Scientist: The binder covers a loop-rich, largely acidic surface on a carrier domain-containing protein from Nocardia.

The target sequence is: MTQSTEIDADIRDAMVDIVAGVLELDAAEISWNGDFREDYDADSLQGIQILAALERRFGIIISPERLPEMVTLASTYALVLEALAEAGGGNGAR

The starting antibody Fv is: VH: EVQLVESGGGLVQPGGSLRLSCAASEFTISEKDMSWVRQAPGKGLEWVSVIKDGGEIYYADSVKGRFTISRDSSKNTLYLQMNSLRAEDTAVYYCARALKGVLLGYWGQGTLVTVSS VL: DIQMTQPPSPLFASVGDRVTITCRASQSIRKSLAWYQQKPGKAPKLLIYKASKLESGVPSRFSGSGSETEFTLTISSLQPDDFATYYCQQYKKVSQTFGQGTKVEIK

Predicted starting complex, target first:
């Protein structure tokens, strides 16, 4: 009953700052399950900007083909965790 | 339709405790930011506390250390445990849910808490 | 915390009047400002968010403007249903705060 089922606060906080910054929102305005498009009027360029910022912040690679999965902070967090596991050179199996 | 029903208000002596409940329907309580907002008789609105959908909890300075917000997903219910109550805590307490991200668009009808000797 | 100041209450008006209610923030909140309407014995109702965006189902006679520290709610032609108390609220910070309210009363 490991850390993989709990939200890592450091990752969450960094993601919130990045997403809020790109969407031009204050951190208090964005919610974990808020829909980037429907709730915050995000467009395709902002989606790409978020992906790029996450890659820089966490030193990871996220395929642009996965952009449709980046709907909420929650779904994006799952992608970041997956990418972090892959960046750890076999960490994805752990 | 979204519904929020508060309960647990009543008359209590200073220094006493009460627990307020807010039963939610038509949505899962953990999926939205949930807030308590109070209004003293004849006065304006005062934000009390929020539990964000990600689990972060914040309090107004006036209630910090005395009030505890929580939620129980199995009962789809928000709670406010109020301890060390003071006369100035007398108010109608509203449960409110975020509408679009952070905005409080859905409100219950409120429950009255009276703190009096 | 960010303090929100509304003008002295009550504001007296007649049906048909153009009513303007102001709200000032003690520091910039950009456009993170909401307006609520409240009638006696009822919960508040969201009218406007992001300073100027009208919530669904709210009559078009309501409008909002402003940014940074100065905000305005306008009712273009006051109706009998509009006699109520109006609150501004900042949501720029987690410690959200409301103005004291401005009660619109019949002249």

Colleague: Every structure and binding effect we discuss is a computational prediction, not a measurement. Binder residues carry VH or VL, numbered sequentially along each chain; all others are the target's. Each variant is compared with the reference, the best design so far.

Scientist: VH Glu56 forms a salt bridge with Arg12, VH Gly101 grazes Ser31, Asp39 and Tyr40, and VL Tyr91 grazes Glu29. What about VH Glu56→Pro, VH Gly101→Leu and VL Tyr91→His?

Colleague: Predicted affinity is about unchanged, so the reference stays. Leucine rests against Leu25 and Tyr40 and histidine hydrogen-bonds to Glu29, perhaps offsetting the lost bridge.

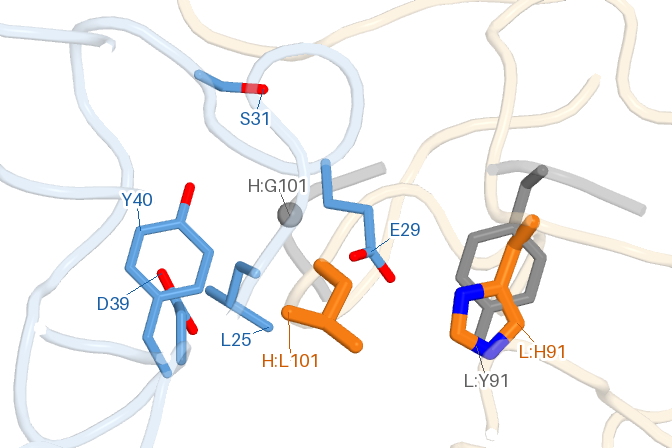
VH Gly101→Leu and VL Tyr91→His near Leu25, Glu29 and Tyr40, with old side chains gray, new ones orange and target residues blue. Only one of the repeated predictions is pictured each time, with dashes for its possible hydrogen bonds; some don't hold up in repeat predictions, and the text doesn't count them.

Scientist: And VH Glu56→Ser, at that bridge, with VH Lys100→Thr, where lysine brushes Asp39?

Colleague: Computed binding holds roughly level, and neither is kept. Both new side chains make only light contact, but a hydrogen bond from the VH Gly54 backbone to Arg12 may compensate.

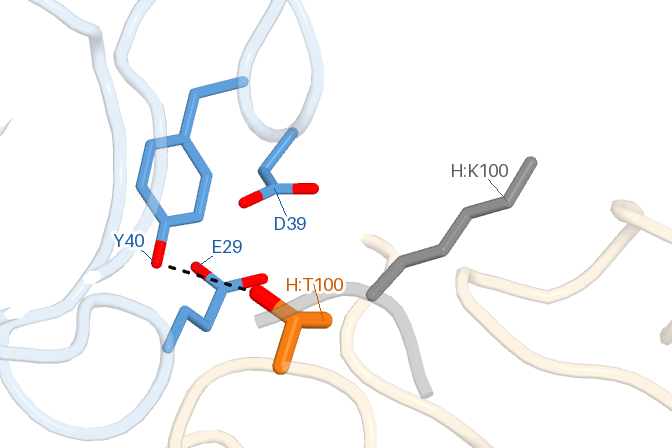
VH Lys100→Thr beside Asp39 and Tyr40.

Scientist: VH Lys52 hydrogen-bonds to the backbone of Ala28, and VH Asp53 to that of Trp32 and Asn33. What do VH Lys52→Trp, VH Asp53→Phe and VL Tyr91→Ile do?

Colleague: Predicted affinity decreases sharply, with no reliable binding geometry. The bulky aromatics probably cannot reproduce those hydrogen bonds.

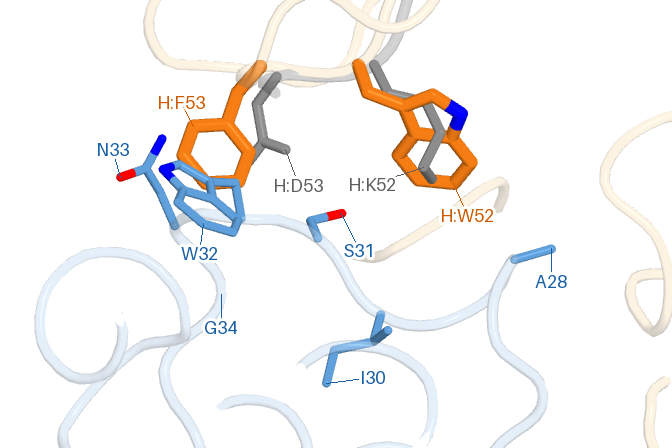
VH Lys52→Trp and VH Asp53→Phe overlaid on the reference pose near Ala28, Trp32 and Asn33.

Scientist: Take VH Asp33→Arg, VL Lys53→Arg and VL Lys92→Thr. The aspartate hydrogen-bonds to Ser31; the lysines pair with Asp41 and Asp26, respectively.

Colleague: Computed binding goes down. The pose is uncertain, but reversing the charge beside Ser31 or removing a partner of Asp26 could be responsible.

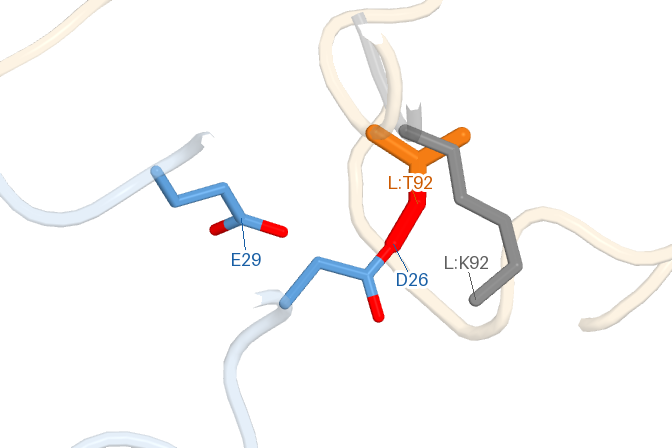
VL Lys92→Thr near Asp26 and Glu29.

Scientist: How about VH Asp33→Glu and VH Lys52→Ile, at the bonds to Ser31 and Ala28, plus VL Arg30→Gly, where arginine skims Leu25?

Colleague: There is a large decrease in predicted affinity, and the placement is unresolved. Isoleucine's side chain cannot donate a hydrogen bond, and glutamate may overreach Ser31.

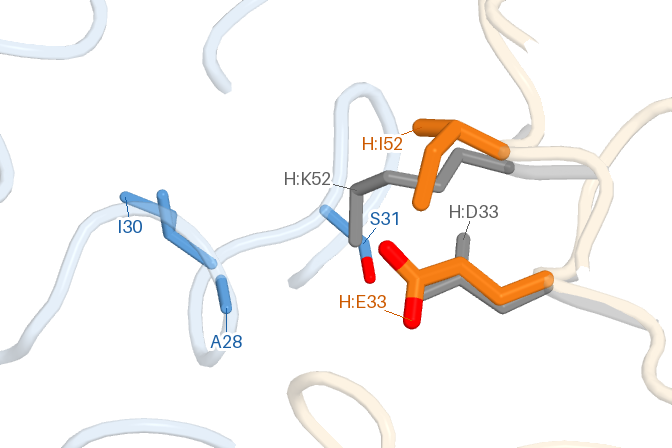
VH Lys52→Ile and VH Asp33→Glu overlaid on the reference pose near Ala28 and Ser31.

Scientist: VH Gly54 lightly touches Arg12 and Trp32, next to the backbone-binding aspartate. What follows from VH Asp53→Glu, VH Gly54→Ala and VL Tyr91→Asn?

Colleague: Predicted affinity decreases, without a dependable pose. Glutamate keeps the charge, but its extra carbon might misalign the backbone bonds.

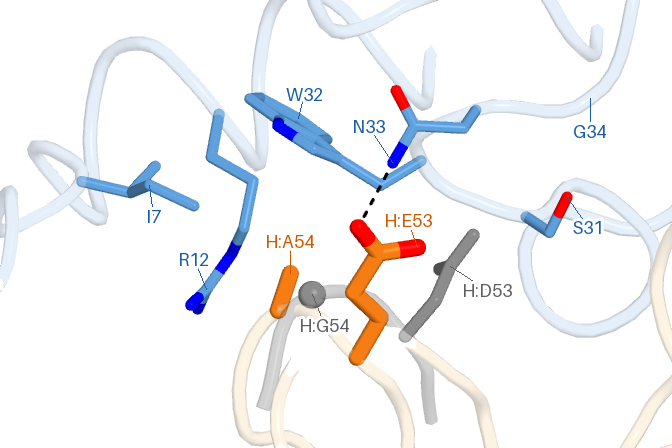
VH Asp53→Glu and VH Gly54→Ala near Arg12, Trp32 and Asn33.

Scientist: VH Val102 lies against Glu29, and VL Ser32 hydrogen-bonds to it. Consider VH Val102→Leu and VL Ser32→Asp, with VH Lys100→Arg beside Asp39.

Colleague: Together they send computed binding down. The new contacts are unclear, though Glu29 would plausibly repel the aspartate.

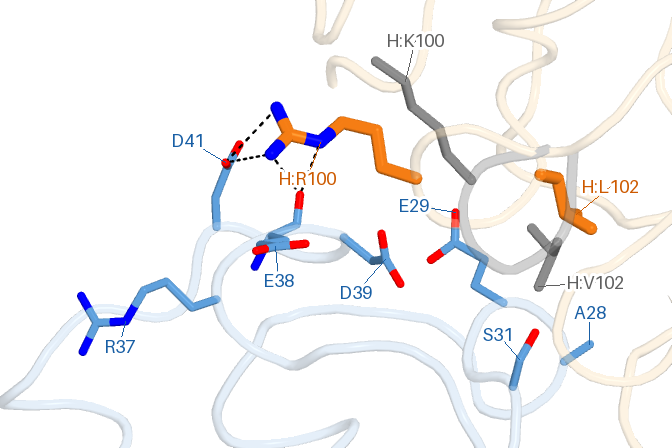
VH Lys100→Arg and VH Val102→Leu near Glu29 and Asp39.

Scientist: What about only VH Lys52→Met and VH Asp53→Val, at the bonds to the target's backbone?

Colleague: Computed binding goes down steeply, and no trustworthy pose emerges. This suggests that at least one of these positions needs its polar group.

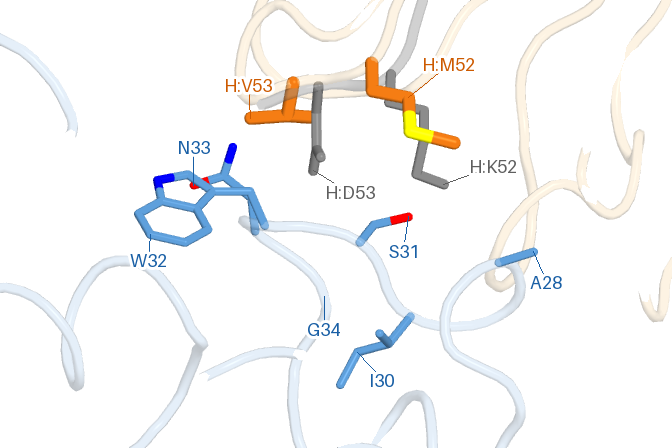
VH Lys52→Met and VH Asp53→Val overlaid on the reference pose near Ala28, Trp32 and Asn33.

Scientist: Next are VH Gly54→Asp and VH Glu56→Gln, both facing Arg12, with VL Ser95→Thr, where serine has no stable contact.

Colleague: Predicted affinity increases greatly, making this the reference. VH Asp54 takes over the Arg12 salt bridge and leans on Trp32, while VH Gln56 rests against Arg12. VL Thr95 stays unengaged. Elsewhere, VH Lys100 bonds to the Asp39 backbone and VH Gly101 to the Glu29 backbone, although VH Lys52 loses its Ala28 bond. The acid may be better placed now, but no replacement is tested alone.

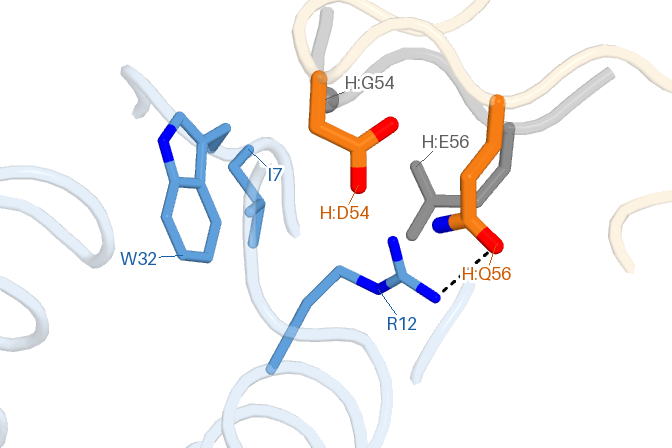
VH Gly54→Asp and VH Glu56→Gln near Arg12 and Trp32.

Scientist: From there, what of VH Gln56→Asp and VH Gly101→Lys, at those Arg12 and Glu29 contacts?

Colleague: Predicted affinity decreases markedly, leaving the geometry in doubt. Glycine permits close approach and unusual backbone angles, which lysine may prevent.

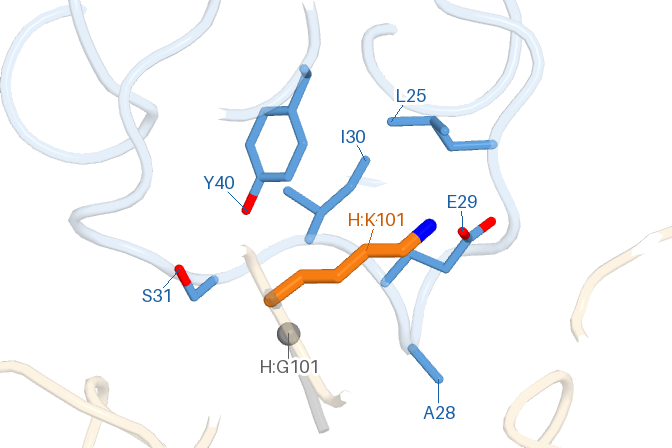
VH Gly101→Lys overlaid on the reference pose near Glu29 and Tyr40.

Scientist: VL Arg30 now pairs with Asp26, VL Ser32 bonds to Asp26 and Glu29, and VL Tyr91 presses against Glu29. What happens with VL Arg30→Asp, VL Ser32→Leu and VL Tyr91→Gly?

Colleague: Computed binding goes far down. No pose is convincing, but stripping those acids of partners while adding negative charge is a likely cause.

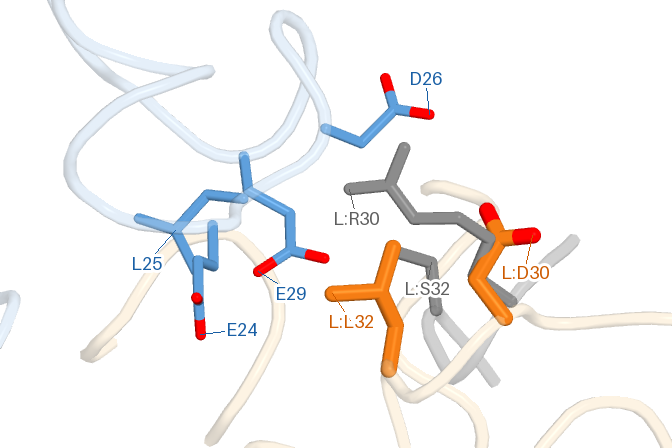
VL Arg30→Asp and VL Ser32→Leu near Asp26 and Glu29.

Scientist: And VH Glu31→His, where glutamate grazes Asn33, with VH Asp54→Arg at the Arg12 bridge and VH Gly101→Asn at the Glu29 bond?

Colleague: Predicted affinity decreases strongly, and the contacts cannot be assigned. The new arginine would face Arg12, probably turning attraction into repulsion.

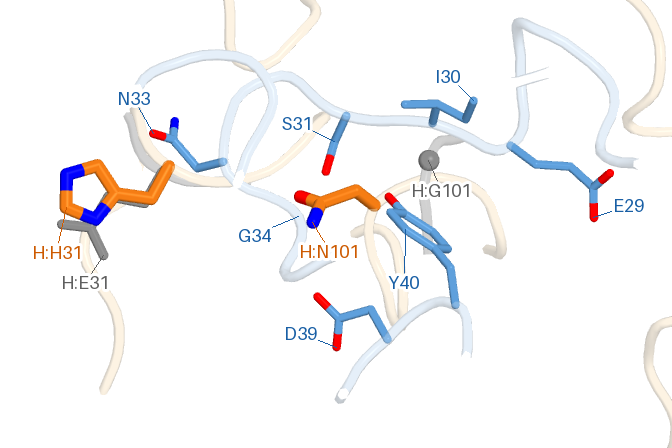
VH Gly101→Asn and VH Glu31→His overlaid on the reference pose near Glu29 and Asn33.

Scientist: VH Asp53 holds Ser31 through Asn33. What about VH Asp53→Ser, plus VH Gly101→Arg and VL Tyr91→Glu at two Glu29 contacts?

Colleague: Computed binding goes down heavily, with no settled arrangement. Serine may be too short for aspartate's bonds, and Glu29 may repel the new glutamate.

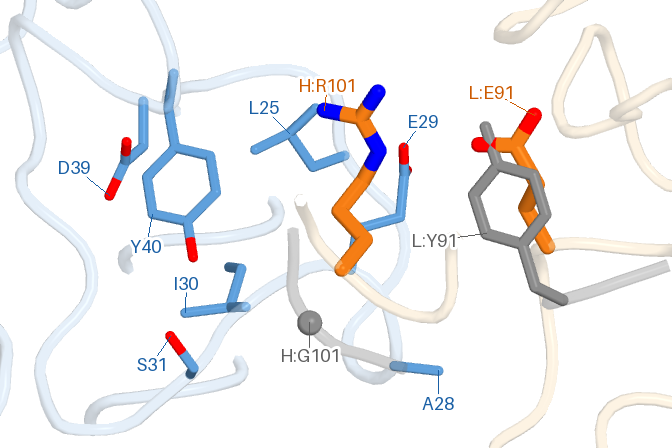
VH Gly101→Arg and VL Tyr91→Glu overlaid on the reference pose near Glu29 and Tyr40.

Scientist: Suppose VH Lys100→Thr, at the Asp39 backbone bond, comes with VL Val94→Ala, where valine covers Ala28.

Colleague: Predicted affinity decreases. Threonine meets Asp39 without the bond, alanine scarcely reaches Ala28, and VH Gly101 and VH Val102 lose backbone bonds to Glu29 and Ala28. The same threonine appears in an earlier neutral variant, so either lysine matters more now or alanine bears the cost.

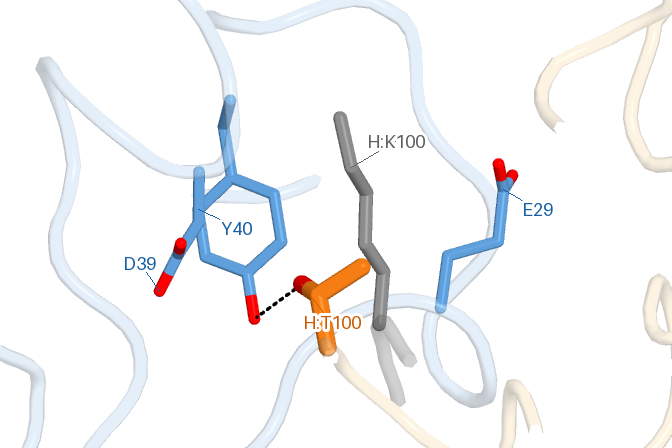
VH Lys100→Thr near Glu29, Asp39 and Tyr40.

Scientist: VH Lys52 now only brushes Ala28 and Ile30. How does VH Lys52→Arg fare with VH Glu31→Asp beside Asn33 and VL Tyr91→Arg against Glu29?

Colleague: Computed binding goes up, and all three enter the reference. VH Arg52 hydrogen-bonds to the Ile30 backbone, and the VH Asp31 backbone to Asn33, while VL Arg91 makes only glancing contact. The loop carrying VH Gly101 gains a bond to Ser31 but loses those to Ala28, Glu29 and Asp39. A better fit along Ile30 to Asn33 may outweigh the losses.

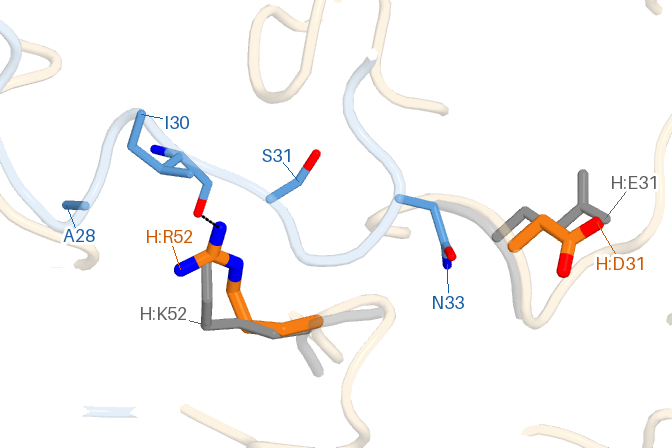
VH Lys52→Arg and VH Glu31→Asp near Ile30 and Asn33.

Scientist: What about VH Arg52→Phe at that Ile30 bond, with VL Arg30→Asn and VL Lys50→Asn at salt bridges to Asp26 and Glu29?

Colleague: The decrease in predicted affinity is large, and the pose is undetermined. Removing three positive charges probably weakens attraction to this acidic surface.

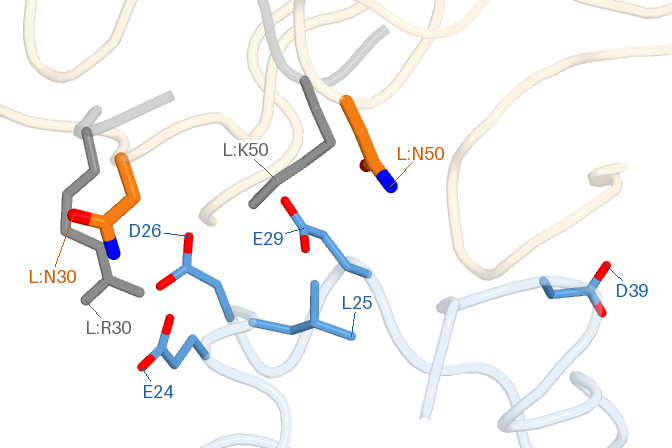
VL Arg30→Asn and VL Lys50→Asn near Asp26 and Glu29.

Scientist: Then take VH Gly101→Thr at the Ser31 bond, with VL Arg30→Ser and VL Lys53→Met at the Asp26 and Asp41 bridges.

Colleague: Computed binding goes down a long way. Threonine settles against Tyr40, but neither new VL residue keeps a stable contact, and VL Ser32 loses its Glu29 bond. The added packing apparently cannot repay these polar losses.

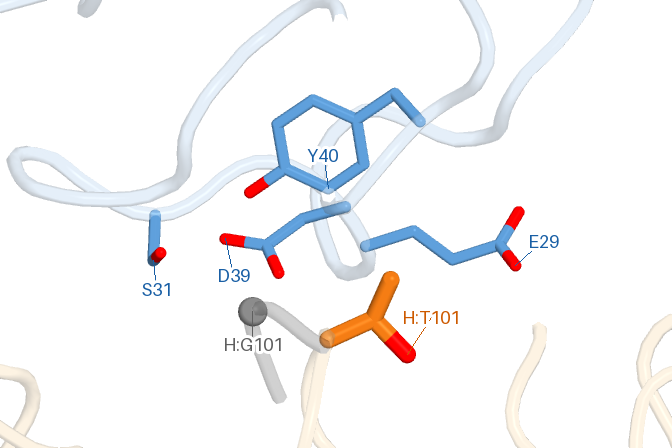
VH Gly101→Thr near Ser31 and Tyr40.

Scientist: VL Ile29 grazes Asp26, and VL Arg91 skims Ala28 and Glu29. What do VL Ile29→Phe and VL Arg91→Tyr give?

Colleague: Predicted affinity increases, and both are kept. The restored tyrosine lies against Glu29, while VH Arg52 and VH Val102 bond to the Ala28 backbone and VH Lys100 to that of Asp39. VH Gly101 loses its Ser31 bond. Tyrosine may seat the interface better; phenylalanine has no lasting target contact, so the contacts leave its role unexplained.

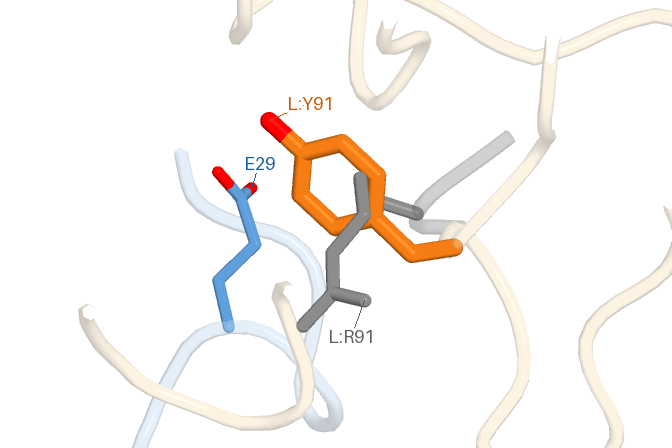
VL Arg91→Tyr beside Glu29.

Scientist: Which design is best overall?

Colleague: This last one, whose predicted affinity is far above the start's. It carries VH Glu31→Asp, VH Lys52→Arg, VH Gly54→Asp, VH Glu56→Gln, VL Ile29→Phe and VL Ser95→Thr.

Its sequence is: VH: EVQLVESGGGLVQPGGSLRLSCAASEFTISDKDMSWVRQAPGKGLEWVSVIRDDGQIYYADSVKGRFTISRDSSKNTLYLQMNSLRAEDTAVYYCARALKGVLLGYWGQGTLVTVSS VL: DIQMTQPPSPLFASVGDRVTITCRASQSFRKSLAWYQQKPGKAPKLLIYKASKLESGVPSRFSGSGSETEFTLTISSLQPDDFATYYCQQYKKVTQTFGQGTKVEIK

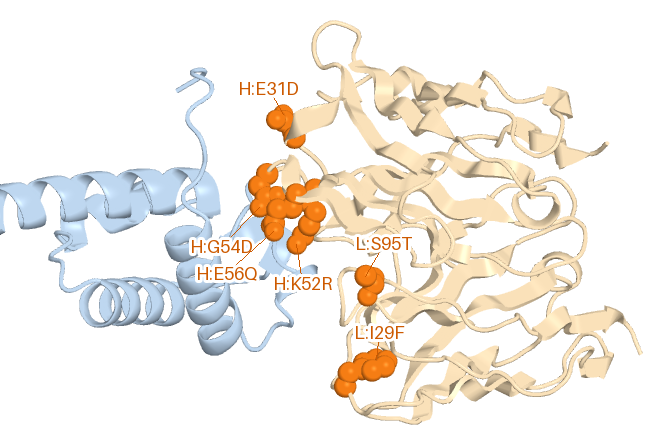
The final complex, with the target pale blue, the binder pale orange and side chains that differ from the start as orange spheres.

Scientist: So what does this target want from a binder?

Colleague: The predictions favor polar partners for its exposed backbone: a long hydrogen-bond donor like VH Arg52, a short acceptor like VH Asp53, and VH Lys100 reaching Asp39. At Arg12 they favor acidic VH Asp54 beside neutral VH Gln56. Around Asp26 and Glu29, they favor basic VL Lys50 and VL Lys92, probably VL Arg30 too, with small polar VL Ser32 and aromatic VL Tyr91. Compact, nonpolar VH Val102 and VL Val94 cover Ala28.

They disfavor hydrophobic replacements for VH Arg52 and VH Asp53, and added acids or lost positive charges facing the acidic patch. No variant replacing VH Gly101 comes out ahead, though one with leucine holds level. Because the replacements come in groups, each single-position preference remains an inference.